The target is a STAS domain-containing protein from Streptomyces, and the sequence used here may be just one domain of it. The binder is a 124-residue nanobody (VHH), numbered sequentially rather than by an antibody scheme.

Target sequence: MDATKPIVLVIAGHLTPAEVPRFYEELYERLYGELAALPDDFGAAEVICEVGGLVRPNLAAVEVLARLRLDARRRGCRVRLRGAARELRLLLDLVGLGDMAL

Starting nanobody: QVQLVETGGGLVQPGGSLRLSCTASGFTVNDYYMNWVRQAPGKGLEWLSGIFGGSNTTSYADSVKGRFTISRDNAKNTLYLQMNSLQPDDTAVYFCARASGFISVIGDLDFEYWGQGTQVTVSS

Predicted structure:
């Protein structure tokens, strides 16, 4: 049984405040589809977000990642960030979310 | 006027090696999630590998892990796929592709821009 394999999302590009609603639309489509495919009773799902492709990360990027964590937790999923650049890690630390980054 | 052009395909013996290139124009390869996908005769598309901009983080399908290596040369704006230990079932048309949105799932094929493909044939 292949239970507990993590869902891996790639998050990339330059996210401006004006693009936050589009990011949430994509998140809804992608994350819900992946979560709906998981077996209901097999352990908590883990979501790994590969974030090394975020160009010039800013507080809008932190906002959407924080929201992703909250939305995933409501669905029983833990979110971890992989590949966070130094700038993104500094922004996460500034707002108390440094524990998201691996 | 985004364009992706694959080269380097050809006929190779089983166990051989081949390096594919994908030259991009109209955008900077390092700024995007770039991918290799193949289509074997009579089969659907199969995602093979991706590389993230900025971080050089890479990912691979289980079927090619350990044999194929994705890489990028930013000075030439070119993506590569080094393919070793080729088998007859690696015979396919190979495409490079660029994601368009902010979020992709590893292994998903929802890409906005695709190259025309290059044929790789592995046969004795």
């Amino acid at each position: 049984m292949d239970a507990t394999k993590p869902i891996v999302l790639v998050i990339a590009g330059h996210l401006t405040p004006a693009e936050v609603p589009r990011f949430y639309e994509e998140l809804y489509e992608r994350l819900y589809g992946e979560l709906a495919a998981l077996p209901d009773d097999f352990g908590a799902a883990e979501v790994i977000c590969e974030v090394g492709g975020l160009v010039r990360p800013n507080l809008a990027a932190v906002e959407v990642l924080a929201r992703l964590r909250l939305d995933a937790r409501r669905r029983g999923c833990r979110v971890r960030l992989r590949g966070a650049a130094r700038e993104l890690r500094l922004l996460l630390d500034l707002v108390g979310l440094g524990d998201m980054a691996l | 006027q985004v364009q992706l052009v694959e080269t380097g395909g050809g006929l190779v013996q089983p166990g051989g090696s081949l390096r594919l290139s994908c030259t991009a124009s109209g955008f900077t390869v390092n700024d995007y999630y770039m991918n290799w996908v193949r289509q074997a005769p009579g089969k659907g598309l199969e995602w093979l590998s991706g590389i993230f901009g900025g971080s050089n983080t890479t990912s691979y399908a289980d079927s090619v892990k350990g044999r194929f290596t994705i890489s990028r040369d930013n000075a030439k704006n070119t993506l590569y796929l080094q393919m070793n230990s080729l088998q007859p079932d690696d015979t396919a048309v190979y495409f490079c592709a660029r994601a368009s949105g902010f979020i992709s799932v590893i292994g998903d094929l929802d890409f906005e821009y695709w190259g025309q493909g290059t044929q790789v044939t592995v046969s004795s």

The site combines a strand running through target V8 and V10, a helical face bearing F23, E26, L27 and R30, and a patch around E50 and G52. The nanobody's CDR3 lies along the strand, where its F102, S104 and I106 make backbone hydrogen bonds with target A12, V10 and V8, respectively. Binder I103 meets the helix, while binder Y33 and F52 rest against target V10.

All structures and binding outcomes here come from computation, and none has been measured. Each variant is built on the best design so far, the baseline, and compared with it.

## Variant 1: I103->D

If the binder takes on I103->D in CDR3, its engagement with the target will likely be severely impaired. The isoleucine nestles among target L9, F23, E26, L27 and R30, whereas the aspartate variant cannot be placed reliably. Putting a carboxylate against hydrophobic side chains, next to acidic E26, is probably too costly. I103 stays.

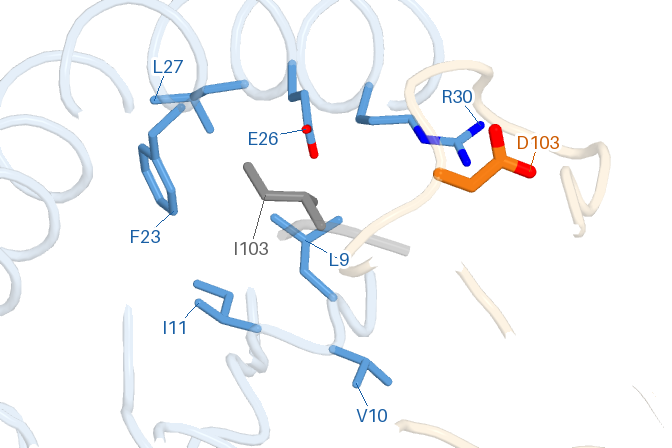
I103->D laid onto the earlier design's pose, with the old side chain gray, the new one orange, and target residues including F23, E26, L27 and R30 blue. These views use one predicted model apiece and draw its polar contacts as dashes; the description keeps to bonds found in a majority of the models.

## Variant 2: S104->A

Compared with the baseline, S104->A in CDR3 produces looser predicted binding. Both residues make the backbone hydrogen bond to target V10, so the contacts do not explain the loss. The hydroxyl may help shape the loop, and serine is retained.

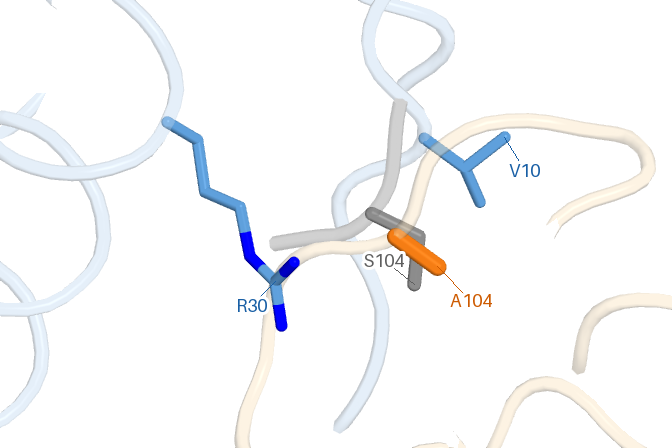
S104->A beside target V10 and R30.

## Variant 3: I103->V

Here I103->V is predicted to keep binding about steady. Valine preserves the contacts with target F23, E26, L27 and R30, including the hydrogen bonds from its backbone to E26 and R30. It no longer reaches target L9, and binder I106 loses its backbone bond to target V8. A smaller branched hydrophobe seems sufficient, but the baseline keeps I103.

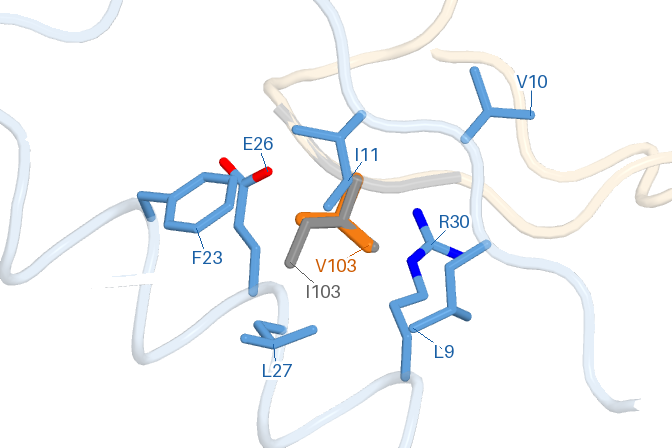
I103->V among target L9, F23, E26, L27 and R30.

## Variant 4: Y33->A

With Y33->A in CDR1, the nanobody likely ranks below the baseline as a binder. The tyrosine lies against target V10, and once it is cut back to a methyl group the binding geometry becomes uncertain. The ring presumably covers V10 in a way alanine cannot, and Y33 remains.

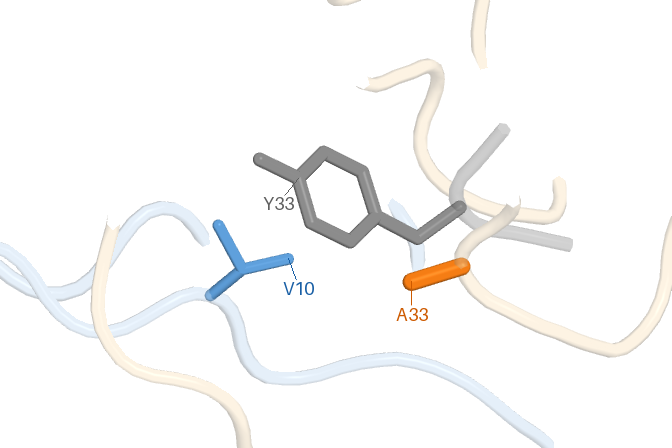
Y33->A next to target V10.

## Variant 5: F52->V

The binder with F52->V in CDR2 should bind more tightly than the baseline. Phenylalanine contacts target V10 and E50. Valine keeps V10, and binder T57 now meets E50. A compact hydrophobe may fit better here, leaving the acidic side chain to a more polar neighbour. F52->V joins the baseline.

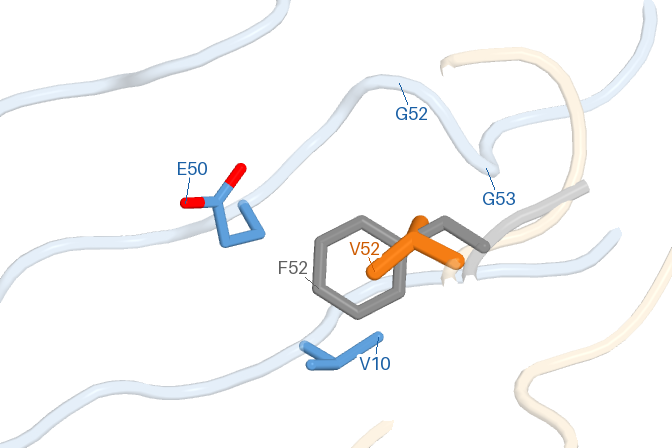
F52->V with target V10, E50, G52 and G53.

## Variant 6: T57->S

When it comes to T57->S in CDR2, modelled binding stays about where it was. Threonine leans against target E50, while serine, a methyl group smaller, hydrogen-bonds to it. The two interactions appear to be worth about the same, and T57 is kept.

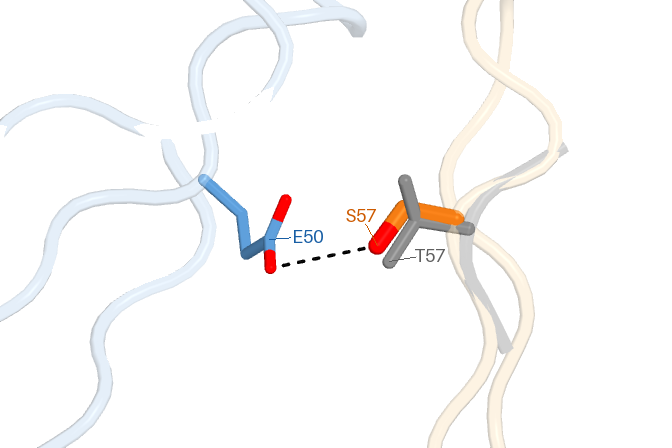
T57->S beside target E50.

## Variant 7: I106->E

If CDR3 takes on I106->E, engagement with the target will likely be enhanced. Glutamate keeps both the backbone hydrogen bond and the packing with target V8, but gives up isoleucine's contact with V10. No new contact accounts for the gain. Perhaps the position is exposed enough to suit a side chain with a charged tip. E106 is carried forward alongside V52.

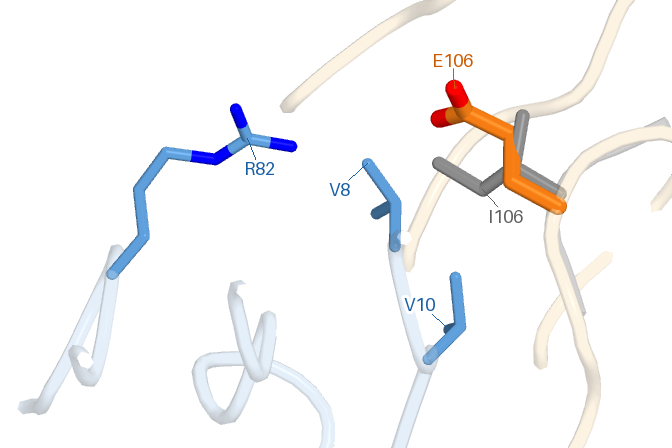
I106->E with target V8, V10 and R82.

## Variant 8: Y33->L

Set against the baseline, Y33->L produces much looser predicted binding. Tyrosine's contact with target V10 gives way to a complex with no dependable arrangement. Since both alanine and leucine fall short, being nonpolar seems insufficient here, and the ring's shape, its reach or its hydroxyl may matter. Tyrosine stays.

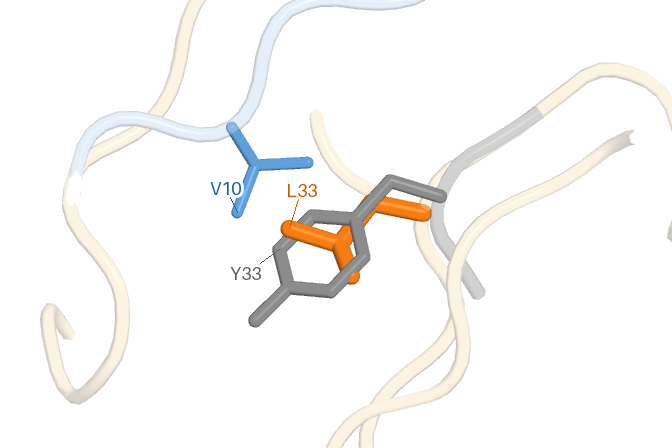
Y33->L next to target V10.

## Variant 9: S100->D

Here S100->D in CDR3 sharply lowers predicted binding. Serine has no persistent target contact, and aspartate only grazes target A12 and G13, yet the nanobody shifts. Binder Y33 and V52 leave target V10 for target G53, with Y33 also reaching A12, and binder S55 loses target G52. The added charge may be hard to accommodate near the target loop, displacing the residues that cover V10. The mutation is dropped.

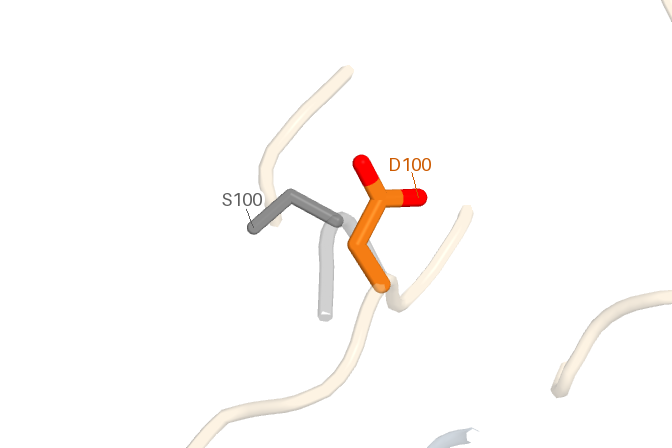
S100->D with the old binder laid onto the new pose and no target residue near enough to draw.

## Variant 10: Y33->R, T57->V and S104->D

With Y33->R, T57->V and S104->D, one in each CDR, the nanobody likely ranks far below the baseline as a binder. In the baseline, Y33 and S104 engage target V10 and T57 touches target E50; the variant has no well-defined placement. New charges around hydrophobic V10 are a plausible cause, but the mutations cannot be judged separately. None is kept.

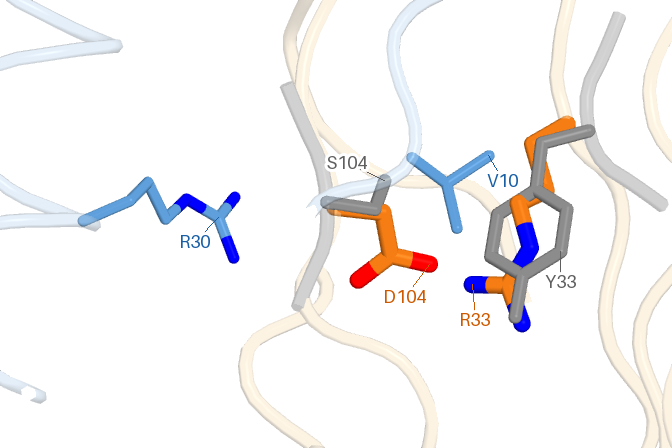
S104->D and Y33->R with target V10 and R30.

## Variant 11: F102->M, S104->G and V105->A

The binder with F102->M, S104->G and V105->A should bind far more weakly than the baseline. F102 normally spreads across target L15, E19, R22, F23 and E26, S104 pairs with target V10, and V105 touches target E34. With these CDR3 residues replaced, the model settles on no convincing complex. Lost packing and a floppier backbone could both contribute, though no single mutation can be blamed. The baseline is unchanged.

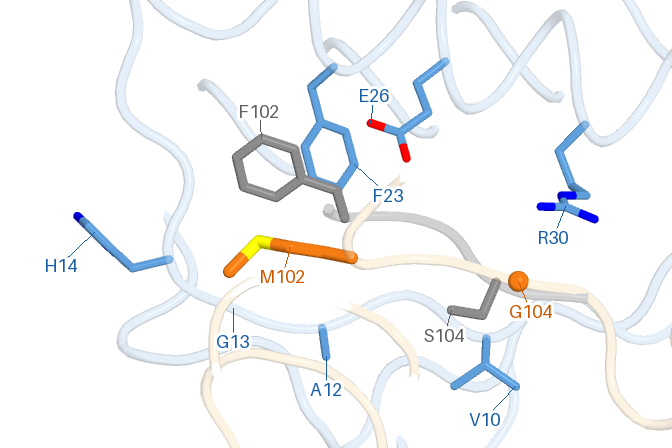
F102->M and S104->G with target residues including V10, A12, F23 and E26.

## Variant 12: E106->P

As for E106->P, predicted binding gets worse. Proline touches target V8 and V10, and binder D108 gains a salt bridge to target R30, but the backbone hydrogen bond to V8 disappears. Proline has no amide hydrogen and suits strand pairing poorly. Variant 3 lost the same bond without an evident penalty, so the ring's constraint on the backbone may also matter. E106 stays.

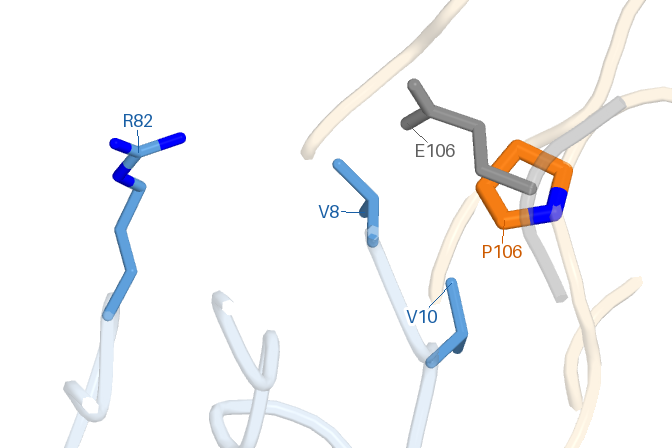
E106->P with target V8, V10 and R82.

## Variant 13: G53->F

If the binder takes on G53->F in CDR2, its engagement will likely be preserved. The glycine just brushes target G52 and G53, and the phenylalanine finds no lasting partner. Binder V52 trades target V10 for target G52, while binder S55 gains hydrogen bonds to target E50 and the G52 backbone. These changes seem to cancel, and the baseline keeps its glycine.

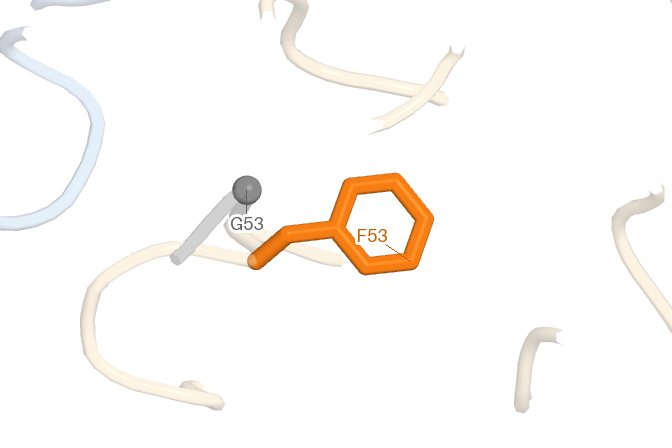
Binder G53->F, with no target residue close enough to show.

## Variant 14: G53->S, T57->L and I103->E

Relative to the baseline, G53->S, T57->L and I103->E in the binder produce much looser predicted binding. The original residues skim the target loop at G52, touch target E50 and sit against the helix, respectively. Their replacements cannot be located with confidence. An acid at 103 is the natural suspect, given variant 1, although the CDR2 mutations may contribute. All are discarded.

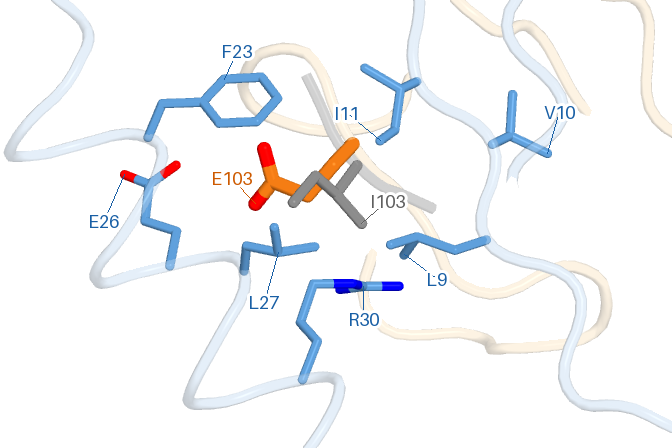
I103->E with target residues including F23, E26, L27 and R30.

## Variant 15: N56->D, I103->V and D108->S

Here N56->D, I103->V and D108->S together raise predicted binding. Position 56 in CDR2 has no stable target contact before or after, and V103 keeps isoleucine's contacts with the helix. In this baseline, CDR3's D108 lies close to the like-charged target E34, whereas serine has no regular partner. Elsewhere, binder D31 gains packing and a hydrogen bond with target H14, and binder V105 gains contact with target R30.

Relief of charge repulsion is a reasonable reading, particularly as I103->V alone was neutral in an earlier background, but no variant isolates D108->S. All three mutations enter the baseline.

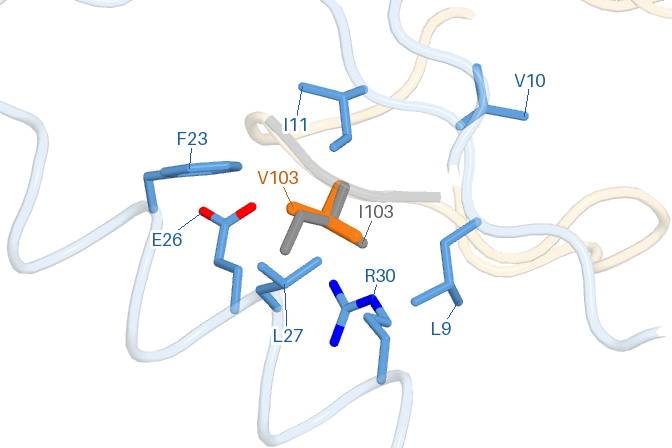
I103->V with target residues including F23, E26, L27 and R30.

## Variant 16: D31->G

With D31->G in CDR1, the nanobody likely ranks alongside the baseline as a binder. Glycine loses the hydrogen bond and packing with target H14 but keeps the backbone bond to target G13. The H14 interaction therefore seems to add little on balance. D31 is retained.

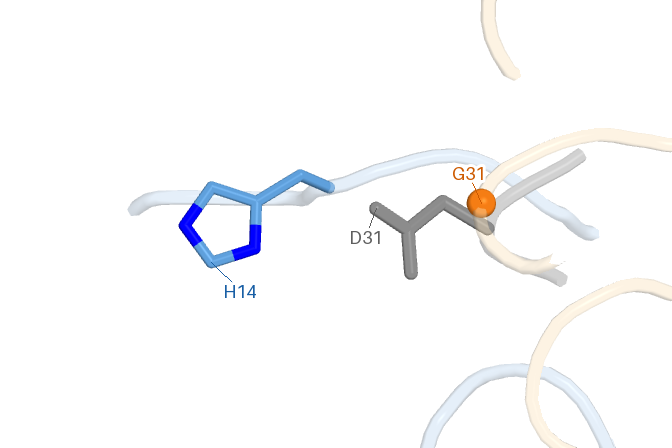
D31->G beside target H14.

## Variant 17: V103->R

The binder with V103->R should bind far less tightly than the baseline. Valine fits against target F23, E26, L27 and R30, while arginine leaves the complex without a reliable geometry. Although E26 offers an opposite charge, arginine is probably too long and polar for this spot, and R30 may repel it. V103 stays.

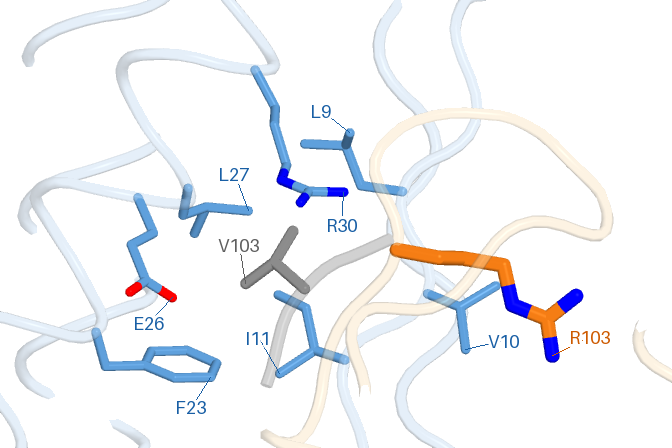
V103->R with target residues including F23, E26, L27 and R30.

## The final design

The best design is variant 15, which carries F52->V, N56->D, I103->V, I106->E and D108->S. It is predicted to bind far better than the starting nanobody, and its interface is modelled with confidence.

Final nanobody: QVQLVETGGGLVQPGGSLRLSCTASGFTVNDYYMNWVRQAPGKGLEWLSGIVGGSDTTSYADSVKGRFTISRDNAKNTLYLQMNSLQPDDTAVYFCARASGFVSVEGSLDFEYWGQGTQVTVSS

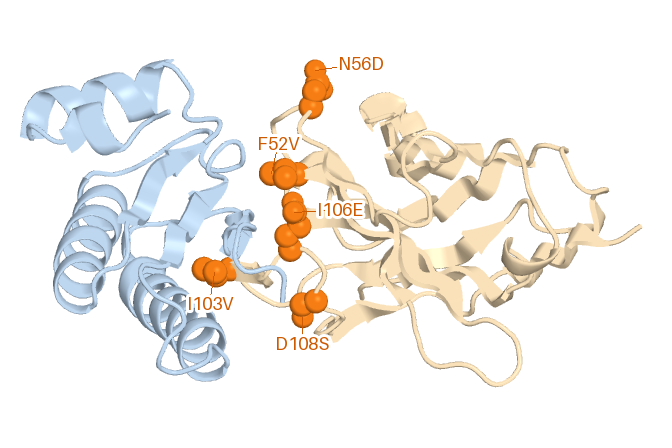
The whole final complex, with the target pale blue, the binder pale orange and the side chains that differ from the start as orange spheres.

## What this target wants from a binder

The predictions favor a CDR3 that pairs its backbone with the target strand while presenting hydrophobic side chains to the helix. Binder positions 102, 104 and 106 bond to target A12, V10 and V8. Serine is preferred to alanine at 104, and glutamate to isoleucine or proline at 106. Position 103 wants a branched hydrophobe, either valine or isoleucine. F102 and V105 also cover the helix, and D110 forms a salt bridge with target R30, though none of these was changed on its own.

Around target V10, the models favor tyrosine at binder position 33 and valine over phenylalanine at 52. There is more latitude at binder positions 31, 53 and 57, where the single mutations tried make little difference. A neutral residue at 108, near target E34, may help, although that evidence comes from a combined variant.

The predictions argue against a charge of either sign at 103, replacing the tyrosine at 33, and proline at 106. They also disfavor aspartate at 100, where even a residue with little direct contact can shift the whole binder.